Mutants of a nanobody against a Shewanella glutaredoxin domain-containing protein

A phenylalanine in a helix near the C terminus marks the site addressed on this target, a glutaredoxin domain-containing protein from an unclassified Shewanella. Around it lie a leucine, isoleucines, a loop proline and several glutamines. All structures and binding outcomes below come from computation, with no measurement behind them.

Target sequence: MKQGLLLLLIGFCLYKAWQDFGPKPSLPPLYNEPYIAVYGRDSCGHTQRLLQGLKQQGIEPHYLNVDDMNIADSLRARMEKQNIETQRYNLPVVDVNASLTIRPTLASVQDSFLNQ

Starting nanobody sequence: QVQLVESGGGLVQAGGSLRLSCAASGFTGGILYGAWYRQAPGKEREWVAAINTRTGKTRYADSVKGRFTISRDNAKNTVYLQMNSLKPEDTAVYYCNVYILISGTNLRSYWGQGTQVTVSA

Predicted starting complex, target first:
């Protein structure tokens, strides 16, 4: 009894560690083409500065406004699949070809897109 | 004063081949990324193929895999699309899109004017 309970507790801890730190399934891409998708909102200064910077370089990102509950729910599901914290997170969240980053710089978004 | 010159379009019978070229000039850096898009009448522009010009890694839309090949010649600042086994549904205006490092860290995206490809049955 005590040894069986200990093994169950060890098994649960190992399961939690694997769940937290093990390899994650890859995300399906949002679009067929190579893309930059920016999750944010109109009132977020960081979101708007990133969008402006991309547009000034002739880059047309997909803007996904998280005030739409369907977009917010979809983003949360994709973040959970990658074990990214969803209770609190900063905007923008950027998806470059199925790779999520939180509040990246313009330069890092460009590097991710070009180095695919 | 970046310039893009697209060429190689035309009329071809189904099963035939065409090679599109997109030559860029007017900059000291290089093309870092190239892509081809197409737009059929009454449809939205759709992506066809892309290439990382530094590594040569390529990606293709499912509708063209195995038939189309994107490539580049970095010395000529040119991106190509070899289109084989053409079908009537490939009929569209084809646009080249390139990301060019103008100087230093000054990156810009440019679009060609388009070249018509017509595939007859």
């Amino acid at each position: 009894m005590k040894q069986g309970l200990l093994l169950l507790l060890i098994g649960f801890c190992l399961y939690k560690a694997w769940q937290d730190f093990g390899p994650k399934p890859s995300l399906p891409p949002l679009y067929n083409e190579p893309y930059i998708a920016v999750y944010g909102r109109d009132s977020c200064g960081h979101t708007q500065r990133l969008l402006q910077g991309l547009k000034q370089q002739g880059i047309e990102p997909h803007y996904l406004n998280v005030d739409d509950m369907n977009i917010a729910d979809s983003l949360r599901a994709r973040m959970e699949k990658q074990n990214i914290e969803t209770q609190r997170y900063n905007l923008p969240v950027v998806d470059v070809n199925a790779s999520l980053t939180i509040r990246p710089t313009l330069a890092s978004v460009q590097d991710s897109f070009l180095n695919q | 004063q970046v310039q893009l010159v697209e060429s190689g379009g035309g009329l071809v019978q189904a099963g035939g081949s065409l090679r599109l070229s997109c030559a860029a000039s007017g900059f000291t850096g290089g093309i870092l990324y190239g892509a081809w898009y197409r737009q059929a009448p009454g449809k939205e522009r759709e992506w066809v193929a892309a290439i990382n010009t530094r590594t040569g890694k390529t990606r293709y839309a499912d509708s063209v895999k195995g038939r189309f090949t994107i490539s580049r010649d970095n010395a000529k600042n040119t991106v190509y699309l070899q289109m084989n086994s053409l079908k009537p549904e490939d009929t569209a205006v084809y646009y080249c899109n390139v990301y060019i490092l103008i100087s230093g860290t000054n990156l810009r995206s440019y679009w060609g004017q388009g070249t018509q490809v017509t595939v007859s049955a």

Residues are numbered sequentially along each chain, without an antibody scheme, and all edits are in the binder. Initially, the target's Phe113 and Leu114 are covered by binder Tyr33 (CDR1) and Tyr99 (CDR3), while framework Trp47 lies against target Glu33 and Pro34. Each mutant is compared with the baseline, the best design so far, from which it is made.

The first mutant is R59T+Y99L+L107H. Arg59 in CDR2 grazes target Pro34 and Asn97, Tyr99 rests on target Ile59, Phe113 and Leu114, and Leu107 in CDR3 meets target Gln110. The result is a large predicted loss, with no reliable placement of the nanobody. Reduced cover over the nonpolar patch may contribute, but the three edits cannot be separated.

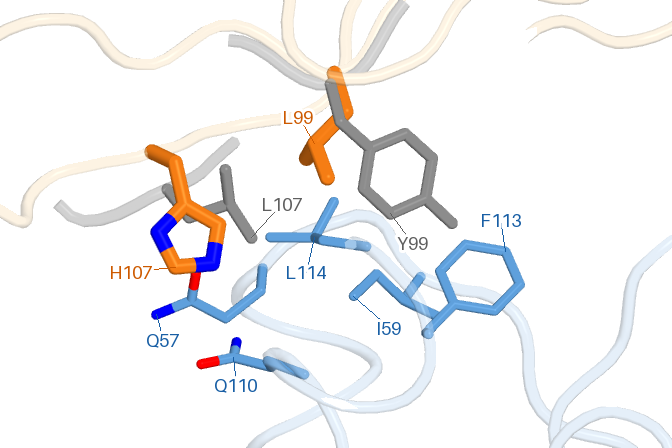
L107H and Y99L near target Ile59, Gln110, Phe113 and Leu114, with old side chains gray, new ones orange and target residues blue. Each close-up shows one of several predicted models, with close polar atoms joined by dashes; only those that persist from model to model count as bonds in the text.

Y99R alone replaces the ring lying on target Ile59, Phe113 and Leu114. This mutant is predicted to bind better and becomes the baseline. Arg99 touches the same three residues, so the contacts do not explain the gain. Possibly its flexible stem follows the nonpolar surface while its charged tip stays solvated.

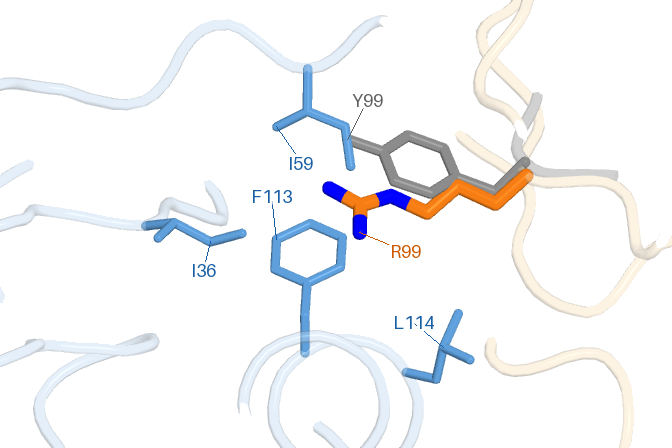
Y99R beside target Ile36, Ile59, Phe113 and Leu114.

S109R alters a CDR3 serine that lies against target Gly58 and shares a backbone-to-backbone hydrogen bond with target Gln57. The edit is predicted to weaken binding sharply, leaving the docking uncertain. Arginine has the same backbone groups, so the likely difficulty is fitting a long side chain where the two main chains approach closely.

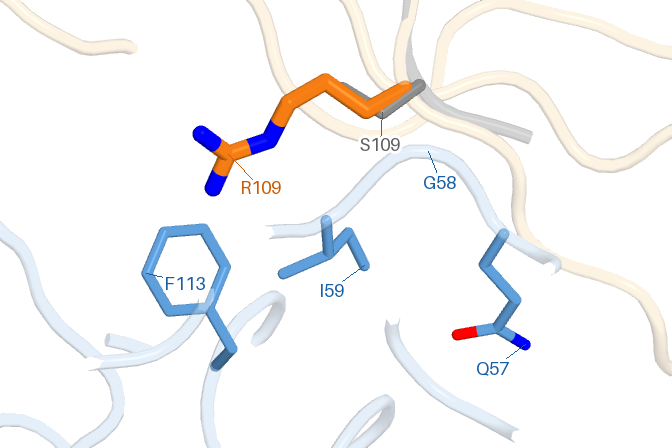
S109R laid onto the baseline pose, near target Gln57, Gly58, Ile59 and Phe113.

R108N shortens the adjacent CDR3 residue, which in this baseline hydrogen-bonds to the backbone of target Gln56. The mutant is predicted to bind much worse, and no dependable complex emerges. Asparagine can also donate hydrogen bonds, but probably lacks the reach of arginine, and it carries no charge.

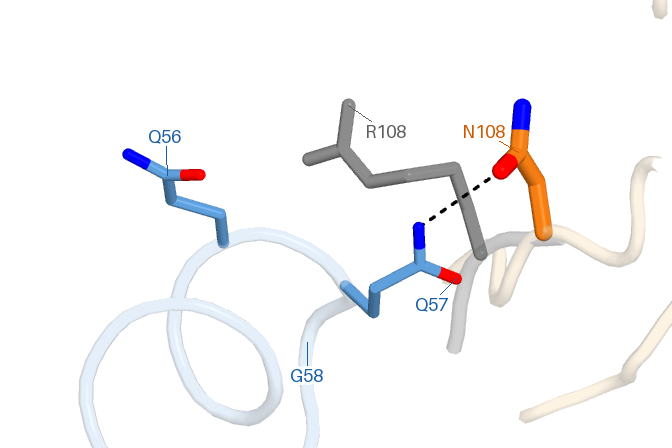
R108N beside target Gln56, Gln57 and Gly58.

Y33R+R99K+L107S changes the tyrosine on target Phe113 and Leu114, the arginine on those residues and Ile59, and the leucine on target Gln110. A large predicted loss follows, without a settled binding mode. Trading a ring for a charge beside nonpolar residues could be costly, although no edit is isolated here.

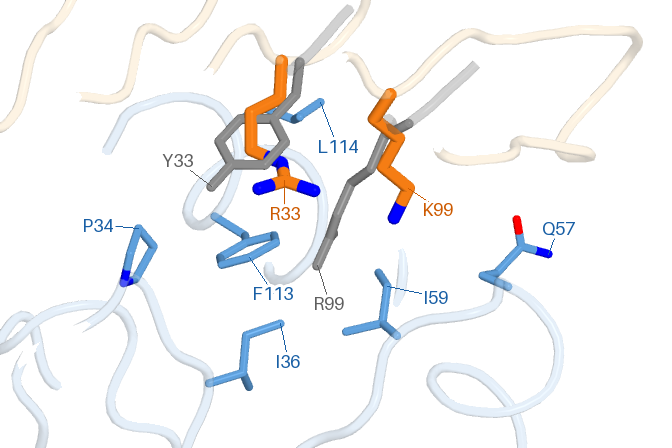
Y33R and R99K near target Pro34, Ile59, Phe113 and Leu114.

In Y33V+N52F+L107Y, the binder's Tyr33 and Leu107 are edited together with Asn52, a CDR2 residue hydrogen-bonded to the backbone of target Leu114. This combination is predicted to bind far worse, and its orientation is unresolved. One side chain shrinks while two grow, and any of these changes might disturb the fit.

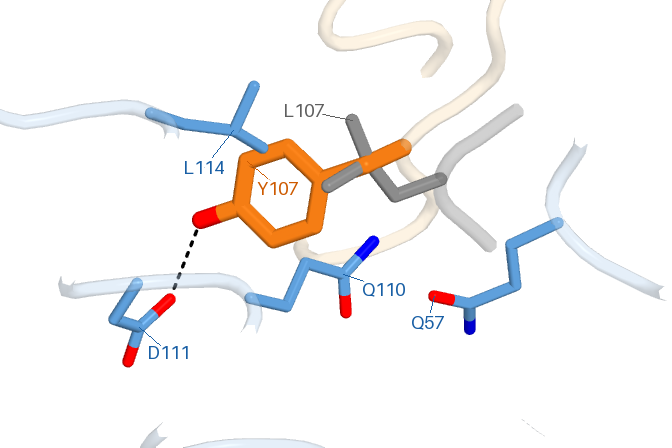
L107Y near target Gln57, Gln110, Asp111 and Leu114.

A50S+L107S+R108H edits Ala50 in CDR2, which only brushes target Pro34, along with Leu107 on target Gln110 and Arg108, bonded to target Gln56. It is predicted to weaken binding greatly and yields no trustworthy complex. Losing Arg108 may suffice, as with R108N, so little can be said about either serine.

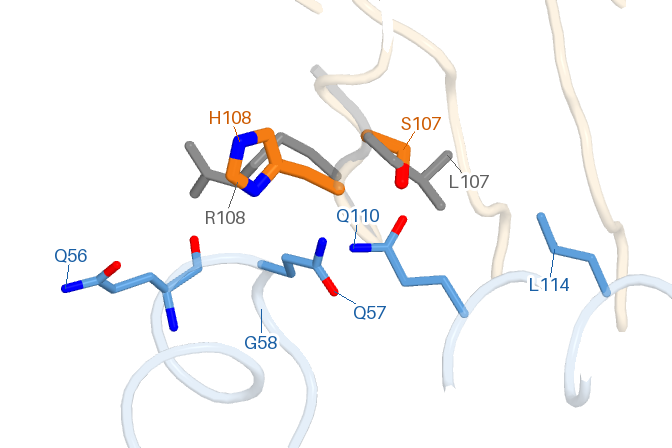
L107S and R108H laid onto the baseline pose, near target Gln56, Gln57 and Gln110.

L32F enlarges a CDR1 leucine that rests against target Leu114. The predicted loss is large, and the nanobody finds no clear position. Both side chains are hydrophobic, which suggests that the broad, rigid ring suits this space or the loop's shape less well.

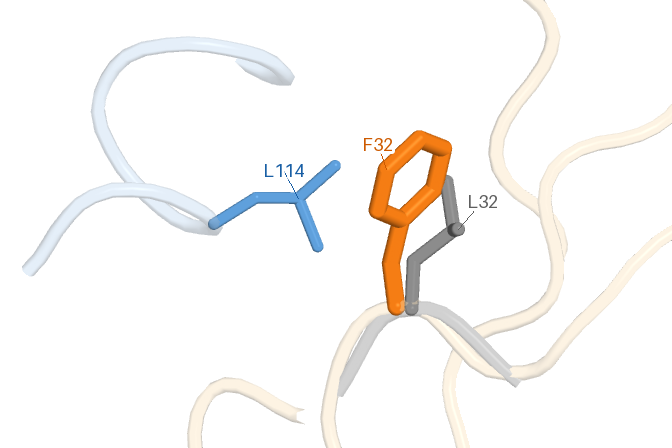
L32F laid onto the baseline pose, beside target Leu114.

Y33N exchanges the binder's ring on target Phe113 and Leu114 for a small amide. The mutant is predicted to bind much worse, with no credible docking. A short polar group probably leaves these nonpolar residues poorly covered.

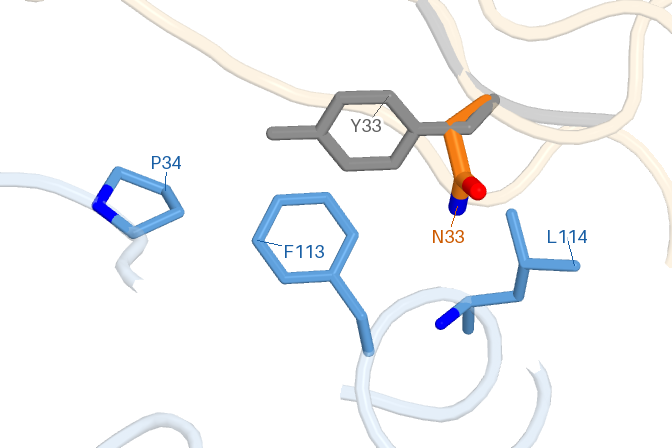
Y33N laid onto the baseline pose, near target Pro34, Phe113 and Leu114.

Y33V puts a small hydrophobic residue at the same position facing target Phe113 and Leu114. It too gives a large predicted loss and an uncertain placement. Nonpolar character alone appears insufficient, and this edit could by itself account for the result of Y33V+N52F+L107Y.

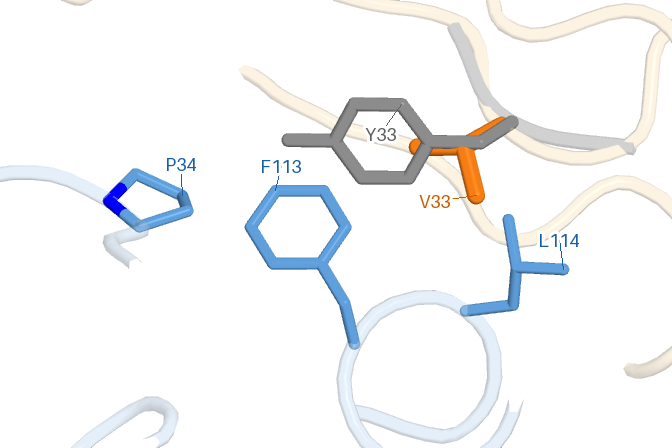
Y33V laid onto the baseline pose, near target Pro34, Phe113 and Leu114.

R59K+R99K+R108Q replaces three binder arginines. Arg59 lightly touches target Pro34, Asn97 and Gln116, Arg99 covers target Ile59, Phe113 and Leu114, and Arg108 bonds to target Gln56. The mutant is predicted to bind far worse, and no binding mode stands out. The lysines preserve charge, and the removal of Arg108 is again a plausible cause, though an unproven one.

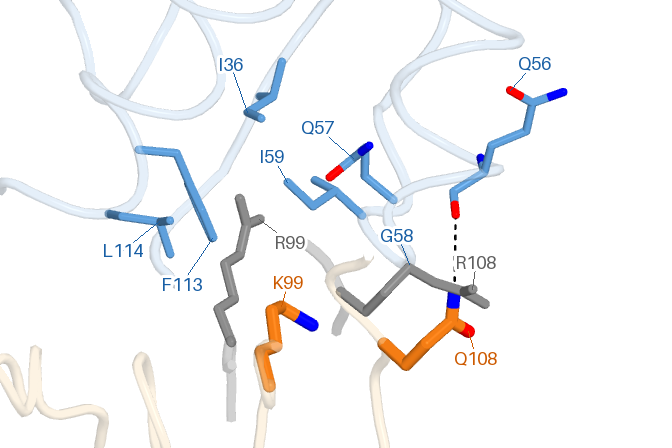
R99K and R108Q near target Gln56, Gln57, Ile59, Phe113 and Leu114.

L107F swaps the CDR3 leucine on target Gln110 for an aromatic residue. This is predicted to weaken binding severely, leaving no dependable arrangement of the chains. The leucine's modest contact does not explain so large an effect, but it may also help to shape CDR3.

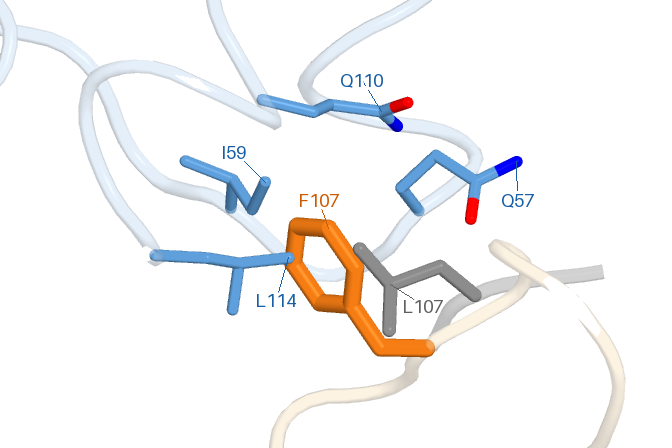
L107F near target Gln57, Ile59, Gln110 and Leu114.

N52F+T55I+I100L removes the hydrogen bond from Asn52 to target Leu114 and alters Thr55 in CDR2 and Ile100 in CDR3, neither of which contacts the target consistently. The result is a large predicted gain, and all three edits enter the baseline. Phe52 lies against target Pro34, Phe113, Leu114 and Gln116, whereas Ile55 only skims Gln116 and Leu100 still makes no steady contact.

The surrounding contacts shift as well. Binder Ala50 settles onto target Pro34 and binder Arg59 bonds to the backbone of target Asn32, while Tyr33 and Arg99 lose touch with target Leu114. A ring bridging the proline loop and the helix is the likeliest source of the gain, but no mutant isolates it.

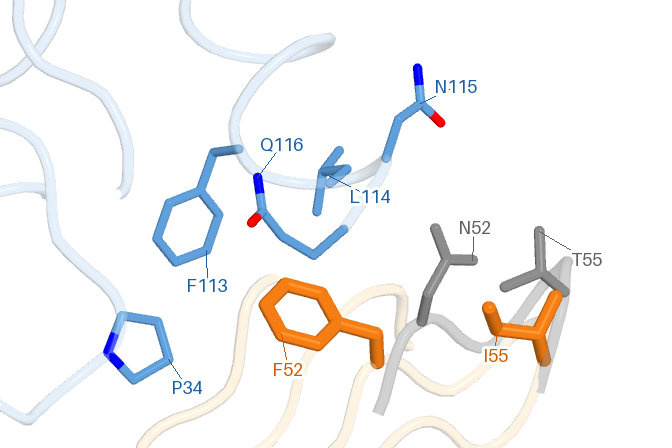
N52F and T55I near target Pro34, Phe113, Leu114 and Gln116.

Y33M+F52M+S109Q edits Tyr33, now on target Pro34 and Phe113, the neighboring Phe52 on the same patch, and Ser109, which adjoins target Gln57, Gly58 and Ile59. The mutant is predicted to bind much worse and cannot be placed reliably. The loss of two rings and crowding at position 109 are both possible causes.

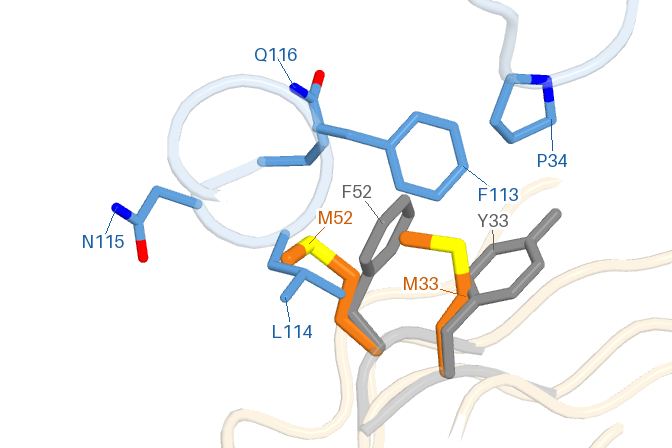
Y33M and F52M laid onto the baseline pose, near target Pro34, Phe113, Leu114 and Gln116.

Y33M alone replaces the tyrosine on target Pro34 and Phe113 while retaining Phe52. The predicted loss is again large, with the docking left in doubt. Methionine is long and nonpolar, yet apparently cannot stand in for a flat ring. The triple mutant therefore says little about its other two edits.

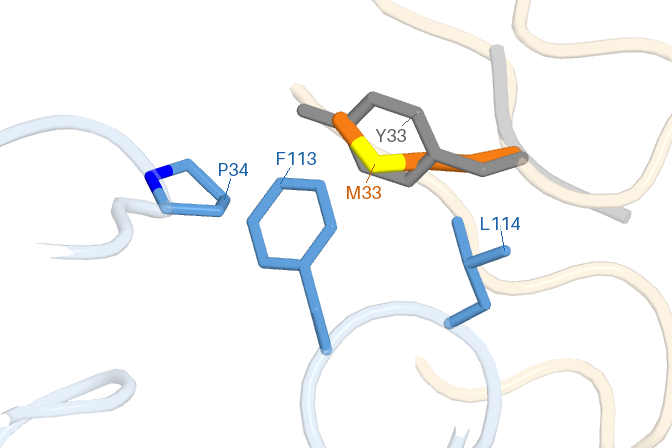
Y33M beside target Pro34, Phe113 and Leu114.

Y33I places a branched aliphatic side chain where tyrosine meets target Pro34 and Phe113. It is predicted to weaken binding greatly, and no convincing complex forms. Together with the other replacements here, this suggests a need for the aromatic face of tyrosine, or perhaps its hydroxyl.

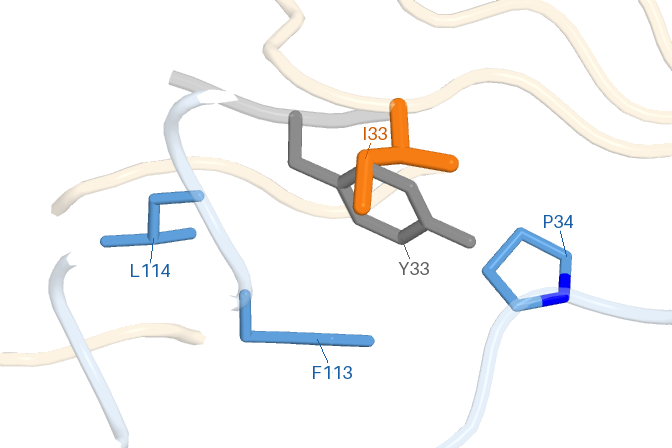
Y33I beside target Pro34, Phe113 and Leu114.

R59M changes the CDR2 arginine that bonds to the backbone of target Asn32 and leans on target Pro34. Predicted binding is essentially unchanged, and the baseline keeps arginine. Met59 retains the proline contact without the hydrogen bond, suggesting that the bond and the charge add little.

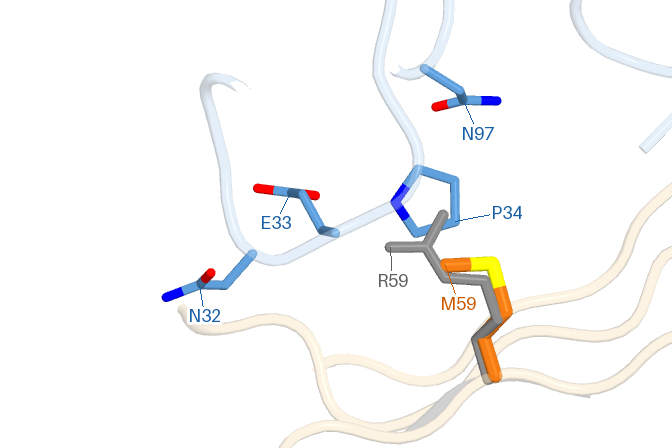
R59M near target Asn32, Glu33, Pro34 and Asn97.

L32G+F52N+R99Y removes the binder side chain on target Leu114 and restores two starting residues, replacing Phe52 on target Pro34, Phe113, Leu114 and Gln116, and Arg99 on target Ile59 and Phe113. The mutant is predicted to bind worse and is not kept. Gly32 scarcely reaches Leu114, Asn52 regains its bond to that residue's backbone, and Tyr99 keeps the arginine's partners. Binder Arg54 and Leu107 now touch target Leu114, and Ile55 takes over from Lys57 at target Gln116. These contacts apparently fail to make up for the packing lost at positions 32 and 52, though the reversal of Y99R may also contribute.

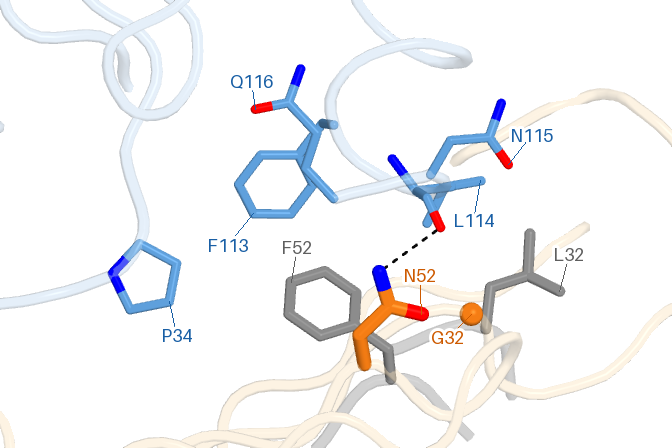
F52N and L32G near target Pro34, Phe113, Leu114 and Gln116.

The best design overall carries N52F+T55I+Y99R+I100L. It is predicted to bind far better than the starting nanobody, with a confidently modelled interface.

Final nanobody sequence: QVQLVESGGGLVQAGGSLRLSCAASGFTGGILYGAWYRQAPGKEREWVAAIFTRIGKTRYADSVKGRFTISRDNAKNTVYLQMNSLKPEDTAVYYCNVRLLISGTNLRSYWGQGTQVTVSA

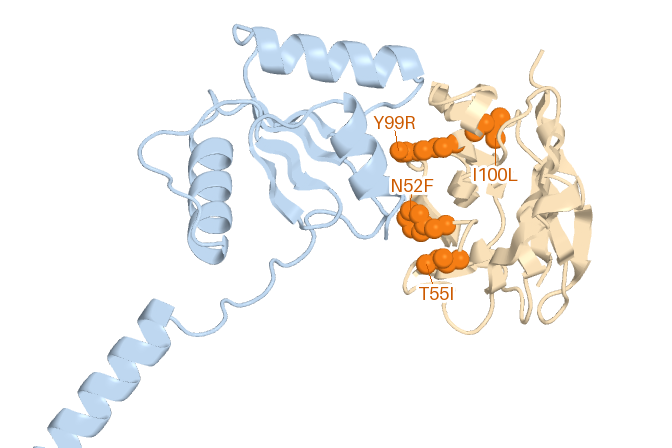
The final complex, with the target pale blue, the binder pale orange and side chains that differ from the start as orange spheres.

For this target, the predictions favor aromatic cover over its Pro34, Phe113 and Leu114. Binder Tyr33 is the best-supported requirement, and Phe52 beside it belongs to the largest predicted gain, alongside Ile55 and Leu100. Leu32 meets target Leu114, and arginine is preferred to tyrosine at position 99, over target Ile59 and Phe113. On one flank, CDR3 appears to need the long Arg108 to reach the backbone of target Gln56, and the small Ser109 to lie close to Gln57 and Gly58. On the other, binder Tyr37, Trp47 and Ala50 meet the target's Asn32 to Pro34 loop, where position 59 accepts arginine or methionine.

The predictions disfavor nonaromatic residues at binder position 33, phenylalanine at 32 or 107, a shorter side chain at 108 and a bulky one at 109. They suggest that broad packing on the nonpolar patch can be worth more than a hydrogen bond at its edge, provided that each side chain fits the space available.